# Side-chain changes in a minibinder against a DNA methyltransferase

The target is an adenine-specific, site-specific DNA methyltransferase, or possibly one domain of it: MQKIINIDWNIGIKSVAEGSVDLVLTDPPYGINYRSNKRGKRHKKMQNDNNLDWLDKWVIELKRVCKNEAHLYVFCSWHNVEVFKFFLGKEFRIKNILIWEKENHGTGDLKGDYAPKYEMIIFCSNGSKKLNGKRDCNILKSAKTKNNNHPTEKPVDLISYLIEKSTDPGDLVLDTFGGSCSTAIASKQTGRNCIVFEIEVDYCNNGRKNLAGASKRLF

The starting design is an 86-residue minibinder: MTEAERKIKRARELAAEILRLVEAGEKKTPNPKQLLKIIDLFVELSDTLQQVDEDDGAIRMLPIVGNFRKRILRLHAALEAKKAAQ

Here is the predicted structure of the unmutated complex.
């Protein structure tokens, strides 16, 4: 069963039973200061009031709902990896930072910087949970897929790979920042249960449509 | 009664109970257990409606769900403010 719930993670996570989650797989907002740029005049207040408090509370709640043997994958960038690593490290063992190499590079500053081509994934454990299958390297290369419908969406194939490395069929996956809800789709395709929280109603509606059209993979 | 009709009936029952509890919580800030009950009912309502998302009855309830989400956010904020004051 894959549930897409249109609610803030901080409220929705209270409905998740303590010690029930096998895997956290989520892509939290990268722009800790992003909203401050929209108004300008309020950026200092929002920076001081929100950035550290929600991260600490978020990690505490993740710890509460995770099984004693669980994995976490948290997408981030080089801009914020040290912040997420610091807070996650308070409650979880940081095992690795995976590099997801995209098929195509971004644009960025054409004259003053290198073209960006990767995202980071912080890999954490609760307890000593093992990975499934053969031992793979921590650089994950993107294969070209036929379904590149949304440029900001994480590929369902990447999400499915991570789910299969860290869980068995029937296990529970939690995504606290659903976005396009690729975690729910990948969970359905791999035979896992999933709970997704997403505050944007349009993302929830689109995710539910895509989830309804998805099929469980047959080996 | 069809399965879709059964789920819409259940969703209406959930909405009525959520409304009652939310209104009570707006008059007197809920304790943590009371807020958790409201959240659990809201999650069940959302999941129930997801299972019949093409039914006209479910589509008509979406504004009610949005209203509940906003009110639950306010109840949560009120409880957090009460905790900070102790």
């Amino acid at each position: 069963m894959q549930k897409i719930i249109n609610i803030d993670w901080n409220i929705g996570i209270k409905s998740v039973a303590e010690g029930s989650v096998d895997l956290v797989l989520t892509d939290p907002p990268y722009g800790i200061n992003y909203r401050s740029n929209k108004r300008g005049k309020r950026h200092k207040k929002m920076q001081n009031d929100n950035n550290l408090d929600w991260l600490d509370k978020w990690v505490i709640e993740l710890k509460r709902v995770c099984k004693n043997e669980a994995h976490l994958y948290v997408f981030c960038s080089w801009h914020n990896v040290e912040v997420f690593k610091f807070f996650l490290g308070k409650e979880f063992r940081i095992k690795n930072i995976l590099i997801w190499e995209k098929e195509n590079h971004g644009t960025g500053d054409l004259k003053g910087d290198y073209a960006p081509k990767y995202e980071m994934i912080i890999f954490c454990s609760n307890g000593s949970k093992k990975l499934n299958g053969k031992r793979d390297c921590n650089i994950l290369k993107s294969a070209k897929t036929k379904n590149n419908n949304h440029p900001t969406e994480k590929p369902v194939d990447l999400i499915s790979y991570l789910i299969e490395k860290s869980t068995d069929p029937g296990d529970l996956v939690l995504d606290t920042f659903g976005g396009s809800c690729s975690t729910a789709i990948a969970s359905k395709q791999t035979g896992r249960n999933c709970i997704v929280f997403e505050i944007e109603v349009d993302y929830c509606n689109n995710g539910r449509k895509n989830l309804a059209g998805a099929s469980k993979r047959l080996f | 009664m069809t399965e879709a009709e059964r789920k819409i009936k259940r969703a209406r029952e959930l909405a009525a109970e959520i409304l009652r509890l939310v209104e009570a919580g707006e008059k007197k800030t809920p304790n943590p257990k009371q807020l958790l009950k409201i959240i659990d009912l809201f999650v069940e309502l959302s999941d129930t409606l997801q299972q019949v998302d093409e039914d006209d009855g479910a589509i008509r309830m979406l504004p009610i769900v949005g209203n509940f989400r906003k009110r639950i956010l306010r109840l949560h904020a009120a409880l957090e403010a009460k905790k900070a004051a102790q």

The site centres on the target's N-terminus, where a strand (Q2 to N6) leads through a loop (I7, D8) into a helix (I11, K14, S15). Target R208 sits on a helix nearby. The binder faces this surface with its second and third helices. Below, target residues are labelled as such, and all others belong to the binder.

All structures and changes in binding here are computed predictions, with no measurement to confirm them.

Trial 1. Problem: What does V43N+Q50Y do on helix 2? Solution: The variant ranks far lower than the start and is dropped. V43 originally rests against target I5 and S15, while Q50 hydrogen-bonds to the backbone of target Q2 and I4 and leans on target R208. The variant cannot be placed reliably, so its contacts are unknown. A polar group beside an isoleucine or the loss of the glutamine amide could each be costly.

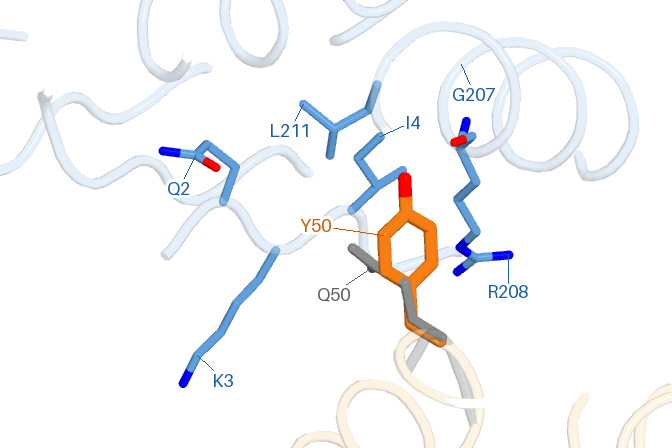
Q50Y overlaid on the earlier design's pose near target Q2, I4 and R208, with the old side chain gray, the new one orange and target residues blue. Only one of the repeated predictions is pictured each time, with dashes for its possible hydrogen bonds; the description keeps to bonds found in a majority of the models.

Trial 2. Problem: How does F42T+H76L fare across helices 2 and 3? Solution: It is a much poorer predicted binder, and the start stays. F42 covers target I7 and H76 covers target I11, but no dependable arrangement emerges once both are replaced. Small, polar threonine probably shields an isoleucine less well than a ring does, although the two effects cannot be separated.

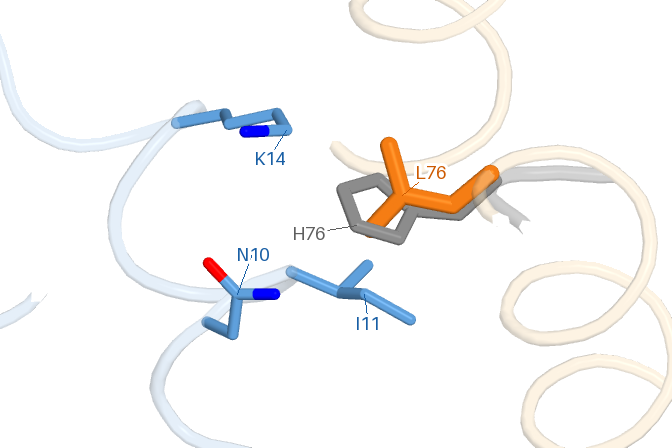
H76L overlaid on the earlier design's pose, beside target N10, I11 and K14.

Trial 3. Problem: What happens with Q50L alone? Solution: The design ranks far lower and is discarded. Its position on the target becomes uncertain, and here a single substitution is responsible. Leucine is similar to glutamine in size but has no amide to pair with the backbone of target Q2 and I4. This suggests that those hydrogen bonds anchor helix 2 to the strand.

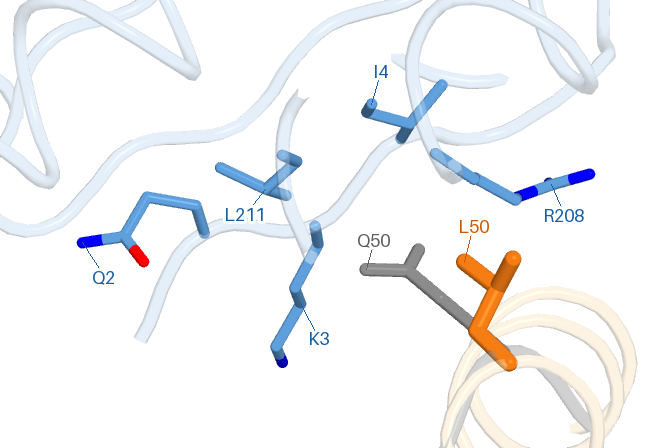
Q50L overlaid on the earlier design's pose, with target Q2, I4 and R208.

Trial 4. Problem: Does the charge reversal D40K on helix 2 matter? Solution: The ranking is about the same, so the start remains the best design so far. D40 only grazes target S15, whereas the longer lysine settles against it. A little extra contact with a small, uncharged residue appears to be worth little.

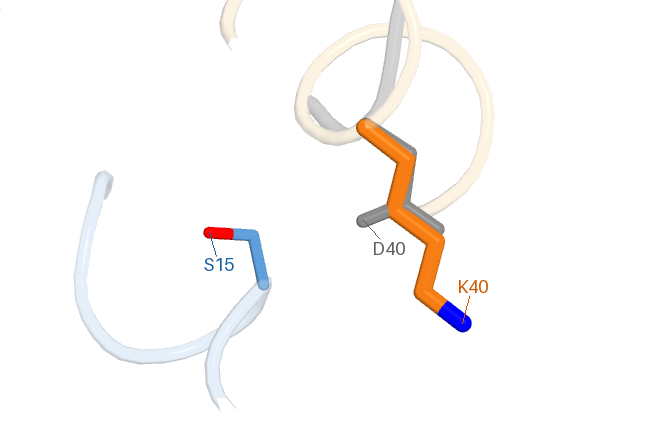
D40K next to target S15.

Trial 5. Problem: What comes of L73Y on helix 3? Solution: This is a far better predicted binder and becomes the best design so far. Leucine reaches only target I11. Tyrosine keeps that contact, spreads over target I7 and D8, and hydrogen-bonds to the latter's backbone. R69 also gains a bond to the backbone of target N6. A broad ring with a polar tip seems to suit a patch where isoleucines adjoin exposed backbone.

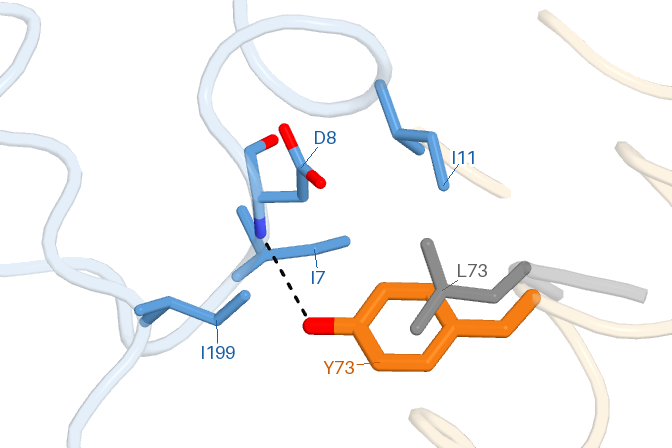
L73Y among target I7, D8, I11 and I199.

Trial 6. Problem: With Y73 in place, what is the effect of F42Y+G66D? Solution: The variant ranks higher, and both substitutions are carried forward. Y42 retains the contact with target I7, adds target I5 and hydrogen-bonds to the backbone of target N6. R69 gives up its bond to that backbone, V43 leaves target S15 and S46 leaves target I5. Position 66 on helix 3 has no lasting target contact before or after, so tyrosine is the likelier contributor, though it is not tested alone.

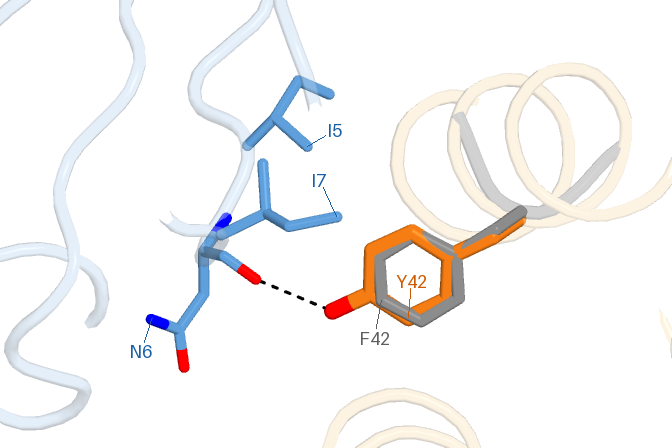
F42Y alongside target I5, N6 and I7.

Trial 7. Problem: How does helix 2 respond to L36F+Y42Q? Solution: The pair ranks far lower and is set aside. F36 lies against target K14 as leucine does, but Q42 merely brushes target N6 and I7, without the tyrosine's packing or backbone bond. R69 loses its hydrogen bond to target N6, and Y73 its bond to target D8. Removing the ring may shift the interface, and new contacts with target V201 and N205 do not compensate.

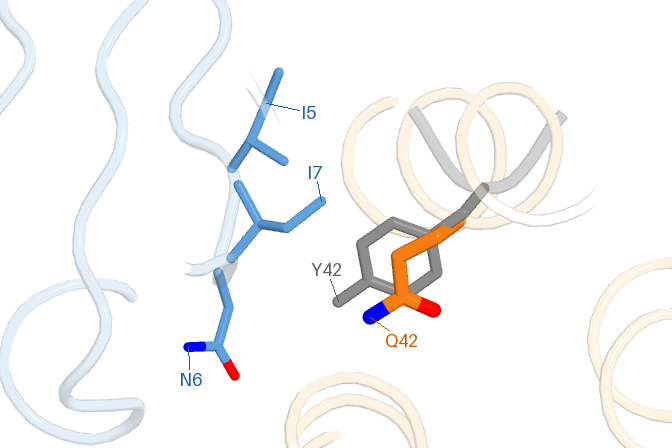
Y42Q with target I5, N6 and I7.

Trial 8. Problem: What does a longer hydrophobic side chain, V43M, do? Solution: Predicted binding is essentially unchanged, and V43 stays. Valine touches target I5, while methionine also reaches target S15 and F197. D40 gains a hydrogen bond to target S15, but Y73 slips off target I7. The gains may be offset by that loss or by the cost of ordering a flexible side chain.

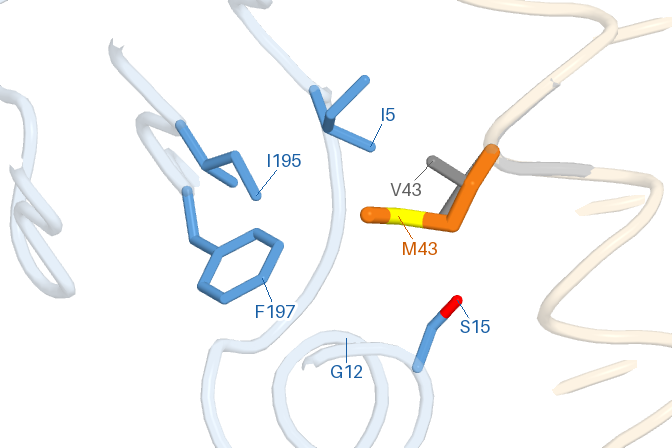
V43M near target I5, S15 and F197.

Trial 9. Problem: Where does R69E+Y73Q leave helix 3? Solution: The result is a far poorer predicted binder and is not kept. E69 still lies against target N6 and I7 but lacks arginine's hydrogen bond. Q73 holds only target I11, giving up target I7 and D8. Either loss could matter, and a new bond from S46 to target R208 does not rescue the design.

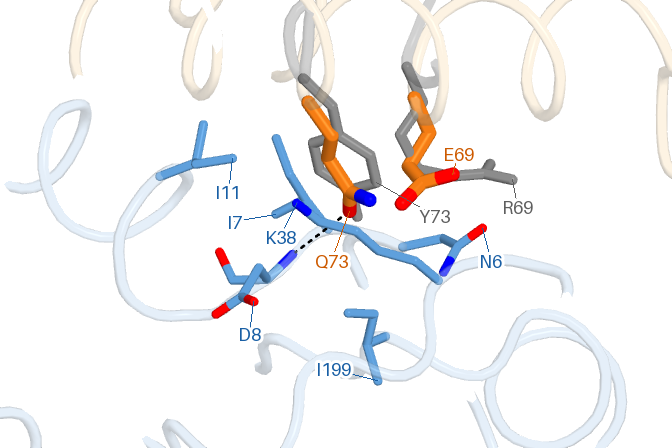
R69E+Y73Q facing target N6, I7, D8 and I11.

Trial 10. Problem: What follows from D40E+Y42K? Solution: It ranks far below the best design so far and is dropped. E40 loses the faint contact with target S15. K42 still bonds to the backbone of target N6 but no longer covers target I5 and I7, and the hydrogen bonds from R69 and Y73 disappear. The backbone bond at position 42 therefore seems insufficient without the ring's packing.

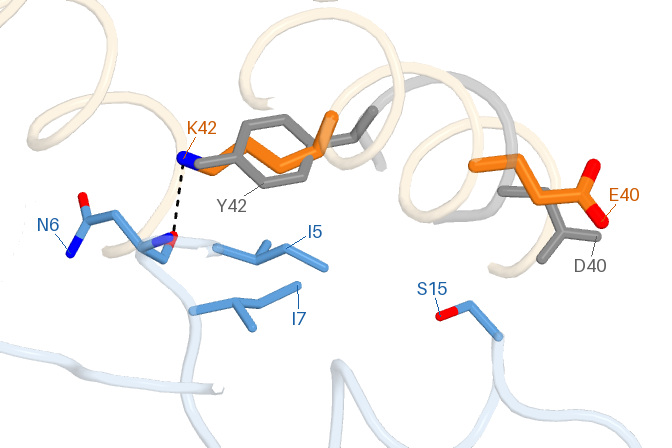
D40E+Y42K with target I5, N6, I7 and S15.

Trial 11. Problem: How does arginine compare with tyrosine in Y73R? Solution: The two rank about level, and Y73 is retained. Arginine keeps the contact with target I11, loses target I7 and trades the backbone bond to target D8 for a salt bridge with that residue. S46 also picks up target I5 and R208. Apparently, quite different side chains can serve here if they combine packing with a polar link to the aspartate.

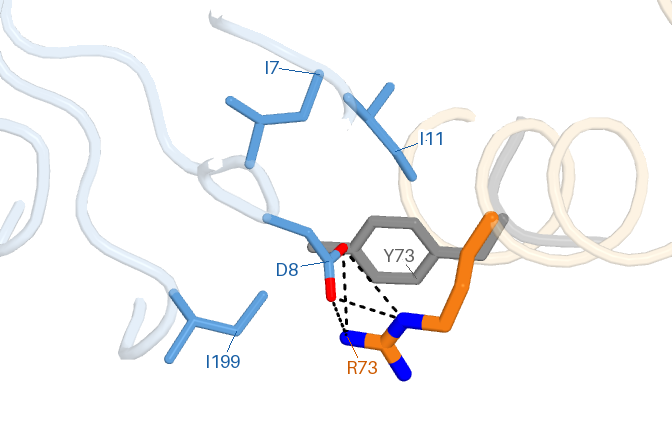
Y73R beside target I7, D8 and I11.

Trial 12. Problem: What is the outcome of D40K+Y73F? Solution: This variant is a much poorer predicted binder, so neither substitution stays. K40, like the aspartate, only skims target S15. F73 lacks tyrosine's hydroxyl and contacts just target I11, losing target I7 and the bond to target D8. Since D40K makes little difference alone in trial 4, the missing hydroxyl is the likely cause.

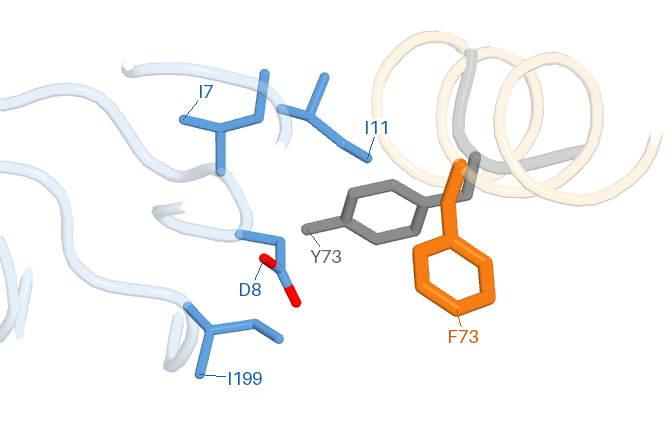
Y73F near target I7, D8 and I11.

Trial 13. Problem: How does L36N+Y73I compare? Solution: It ranks lower and is passed over. The short, polar N36 hardly reaches target K14, which leucine lies against. I73 keeps target I11 but loses target I7 and D8, while V43 regains target S15. Both substitutions remove contacts, and the contacts do not clearly explain why the drop is milder than in trial 12.

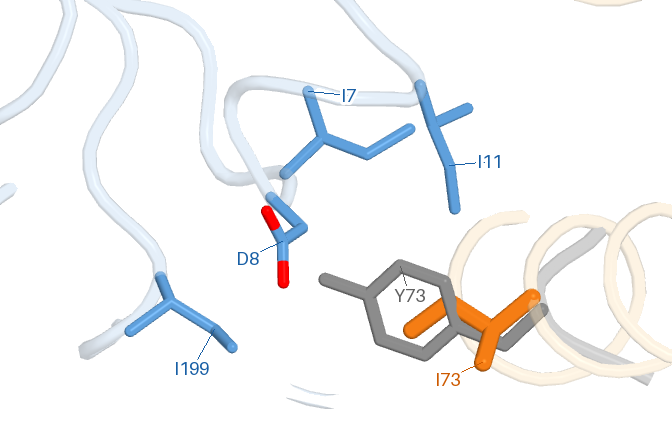
Y73I with target I7, D8 and I11.

Trial 14. Problem: What do the charge-preserving substitutions R12K+D47E change? Solution: The ranking holds roughly steady, and neither is adopted. Position 12 on helix 1 makes no persistent target contact with either side chain. On helix 2, E47 keeps the aspartate's contact with target K3 and adds a salt bridge, while Q51 meets target M1. Competition from water may leave such a bridge with little net value.

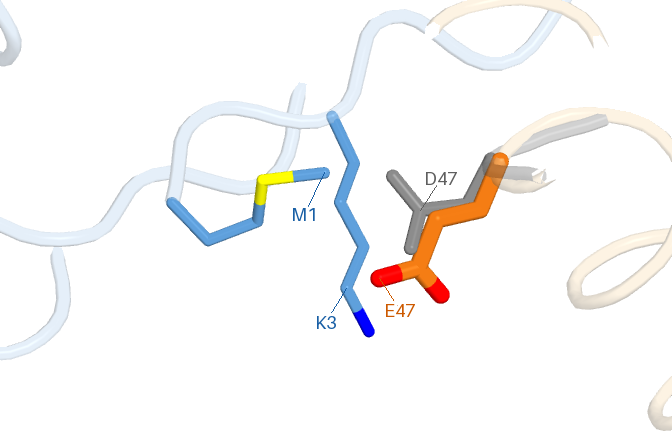
D47E beside target M1 and K3.

Trial 15. Problem: What about Y42L+D47E? Solution: The design ranks far lower and is rejected. It has no trustworthy placement, so its new contacts cannot be described. D47E is tolerated in trial 14, which points toward Y42L. Leucine's side chain cannot bond to target N6 and may cover target I5 and I7 less fully than an aromatic ring.

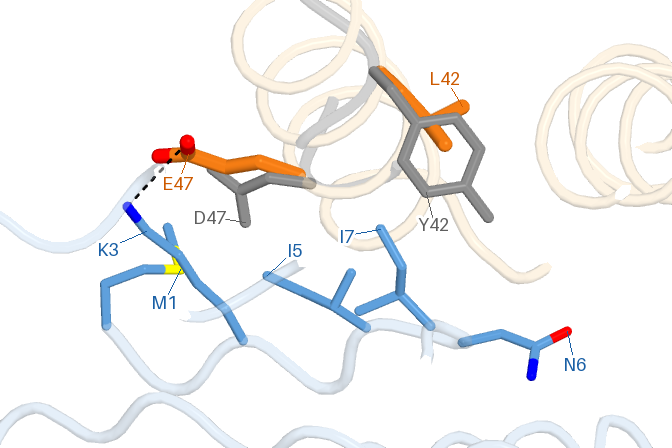
Y42L+D47E with target K3, I5, N6 and I7.

Trial 16. Problem: How does Q50Y+Y73V turn out? Solution: It is a far poorer predicted binder and goes no further. Y50 stays against target R208 and bonds to its backbone, but abandons target Q2 and I4. V73 touches only target I11, and Y42 loses target I5. Hydrogen bonds to both the strand and the loop are gone, and each loss plausibly contributes.

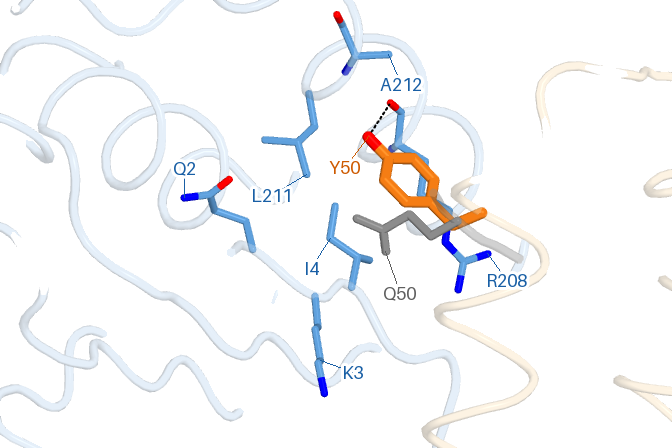
Q50Y among target Q2, I4 and R208.

Trial 17. Problem: What results from D40I+Q50T? Solution: The pair ranks much lower, leaving the best design so far unchanged. No reliable complex is predicted. D40 has only a marginal contact with target S15 to lose, whereas threonine is probably too short to reproduce glutamine's bonds to target Q2 and I4. That fits trial 3, although D40I may also play a part.

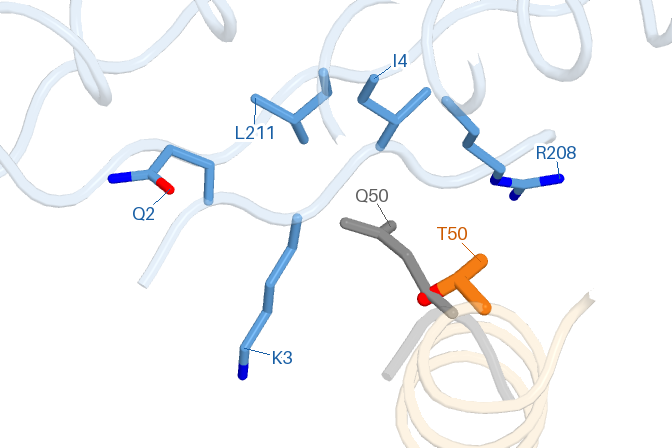
Q50T near target Q2, I4 and R208.

Trial 18. Problem: What does P32D+D53Q do? Solution: It is a better predicted binder, and both substitutions are kept. Position 32 on helix 2 has no stable target contact in either form. In the loop after that helix, D53 only grazes target R208 and A212, while Q53 rests against target R208 and hydrogen-bonds to its backbone. Glutamine's longer reach and ability to donate a hydrogen bond may explain the gain, but an indirect effect of P32D is possible.

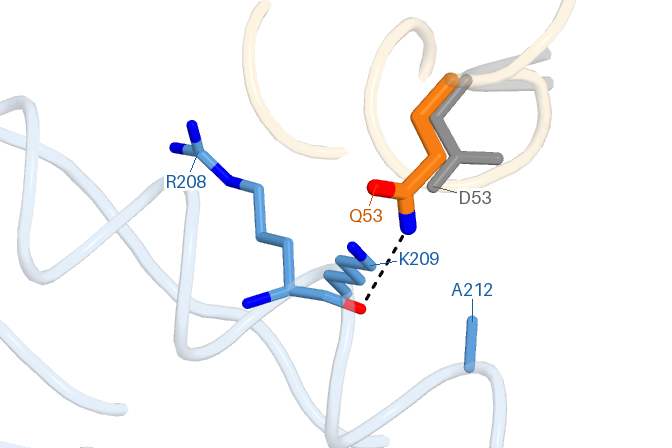
D53Q beside target R208, K209 and A212.

The best design overall carries P32D+F42Y+D53Q+G66D+L73Y and ranks far higher than the start, with a confidently predicted interface: MTEAERKIKRARELAAEILRLVEAGEKKTPNDKQLLKIIDLYVELSDTLQQVQEDDGAIRMLPIVDNFRKRIYRLHAALEAKKAAQ

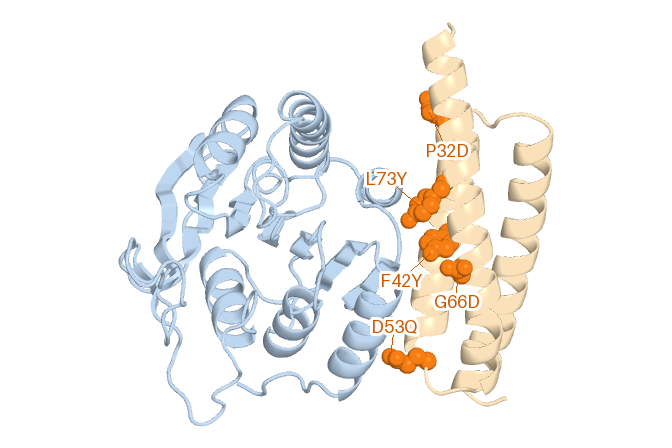
The final complex, with the target pale blue, the binder pale orange and the side chains that differ from the start as orange spheres.

The predictions favor a binder that covers the target's isoleucines while hydrogen-bonding to the backbone beside them. Three positions stand out. Position 50 favors glutamine, which pairs with target Q2 and I4. Position 42 favors an aromatic ring, with tyrosine both covering target I5 and I7 and bonding to target N6. Position 73 favors a side chain that lies on target I11 and makes a polar link to target D8, as tyrosine and arginine do.

Around these, the modelled interface places hydrophobic L36, I39 and V43 over target K14, I11 and I5, with H76 also on target I11. R69 bonds to target N6, Q53 bonds to target R208, and D47 and Q51 meet target K3 and M1. Extra contacts from positions 40, 43 and 47 bring no clear predicted benefit. The predictions argue against replacing Q50, removing the ring at position 42, or giving position 73 a side chain that fails to engage target D8.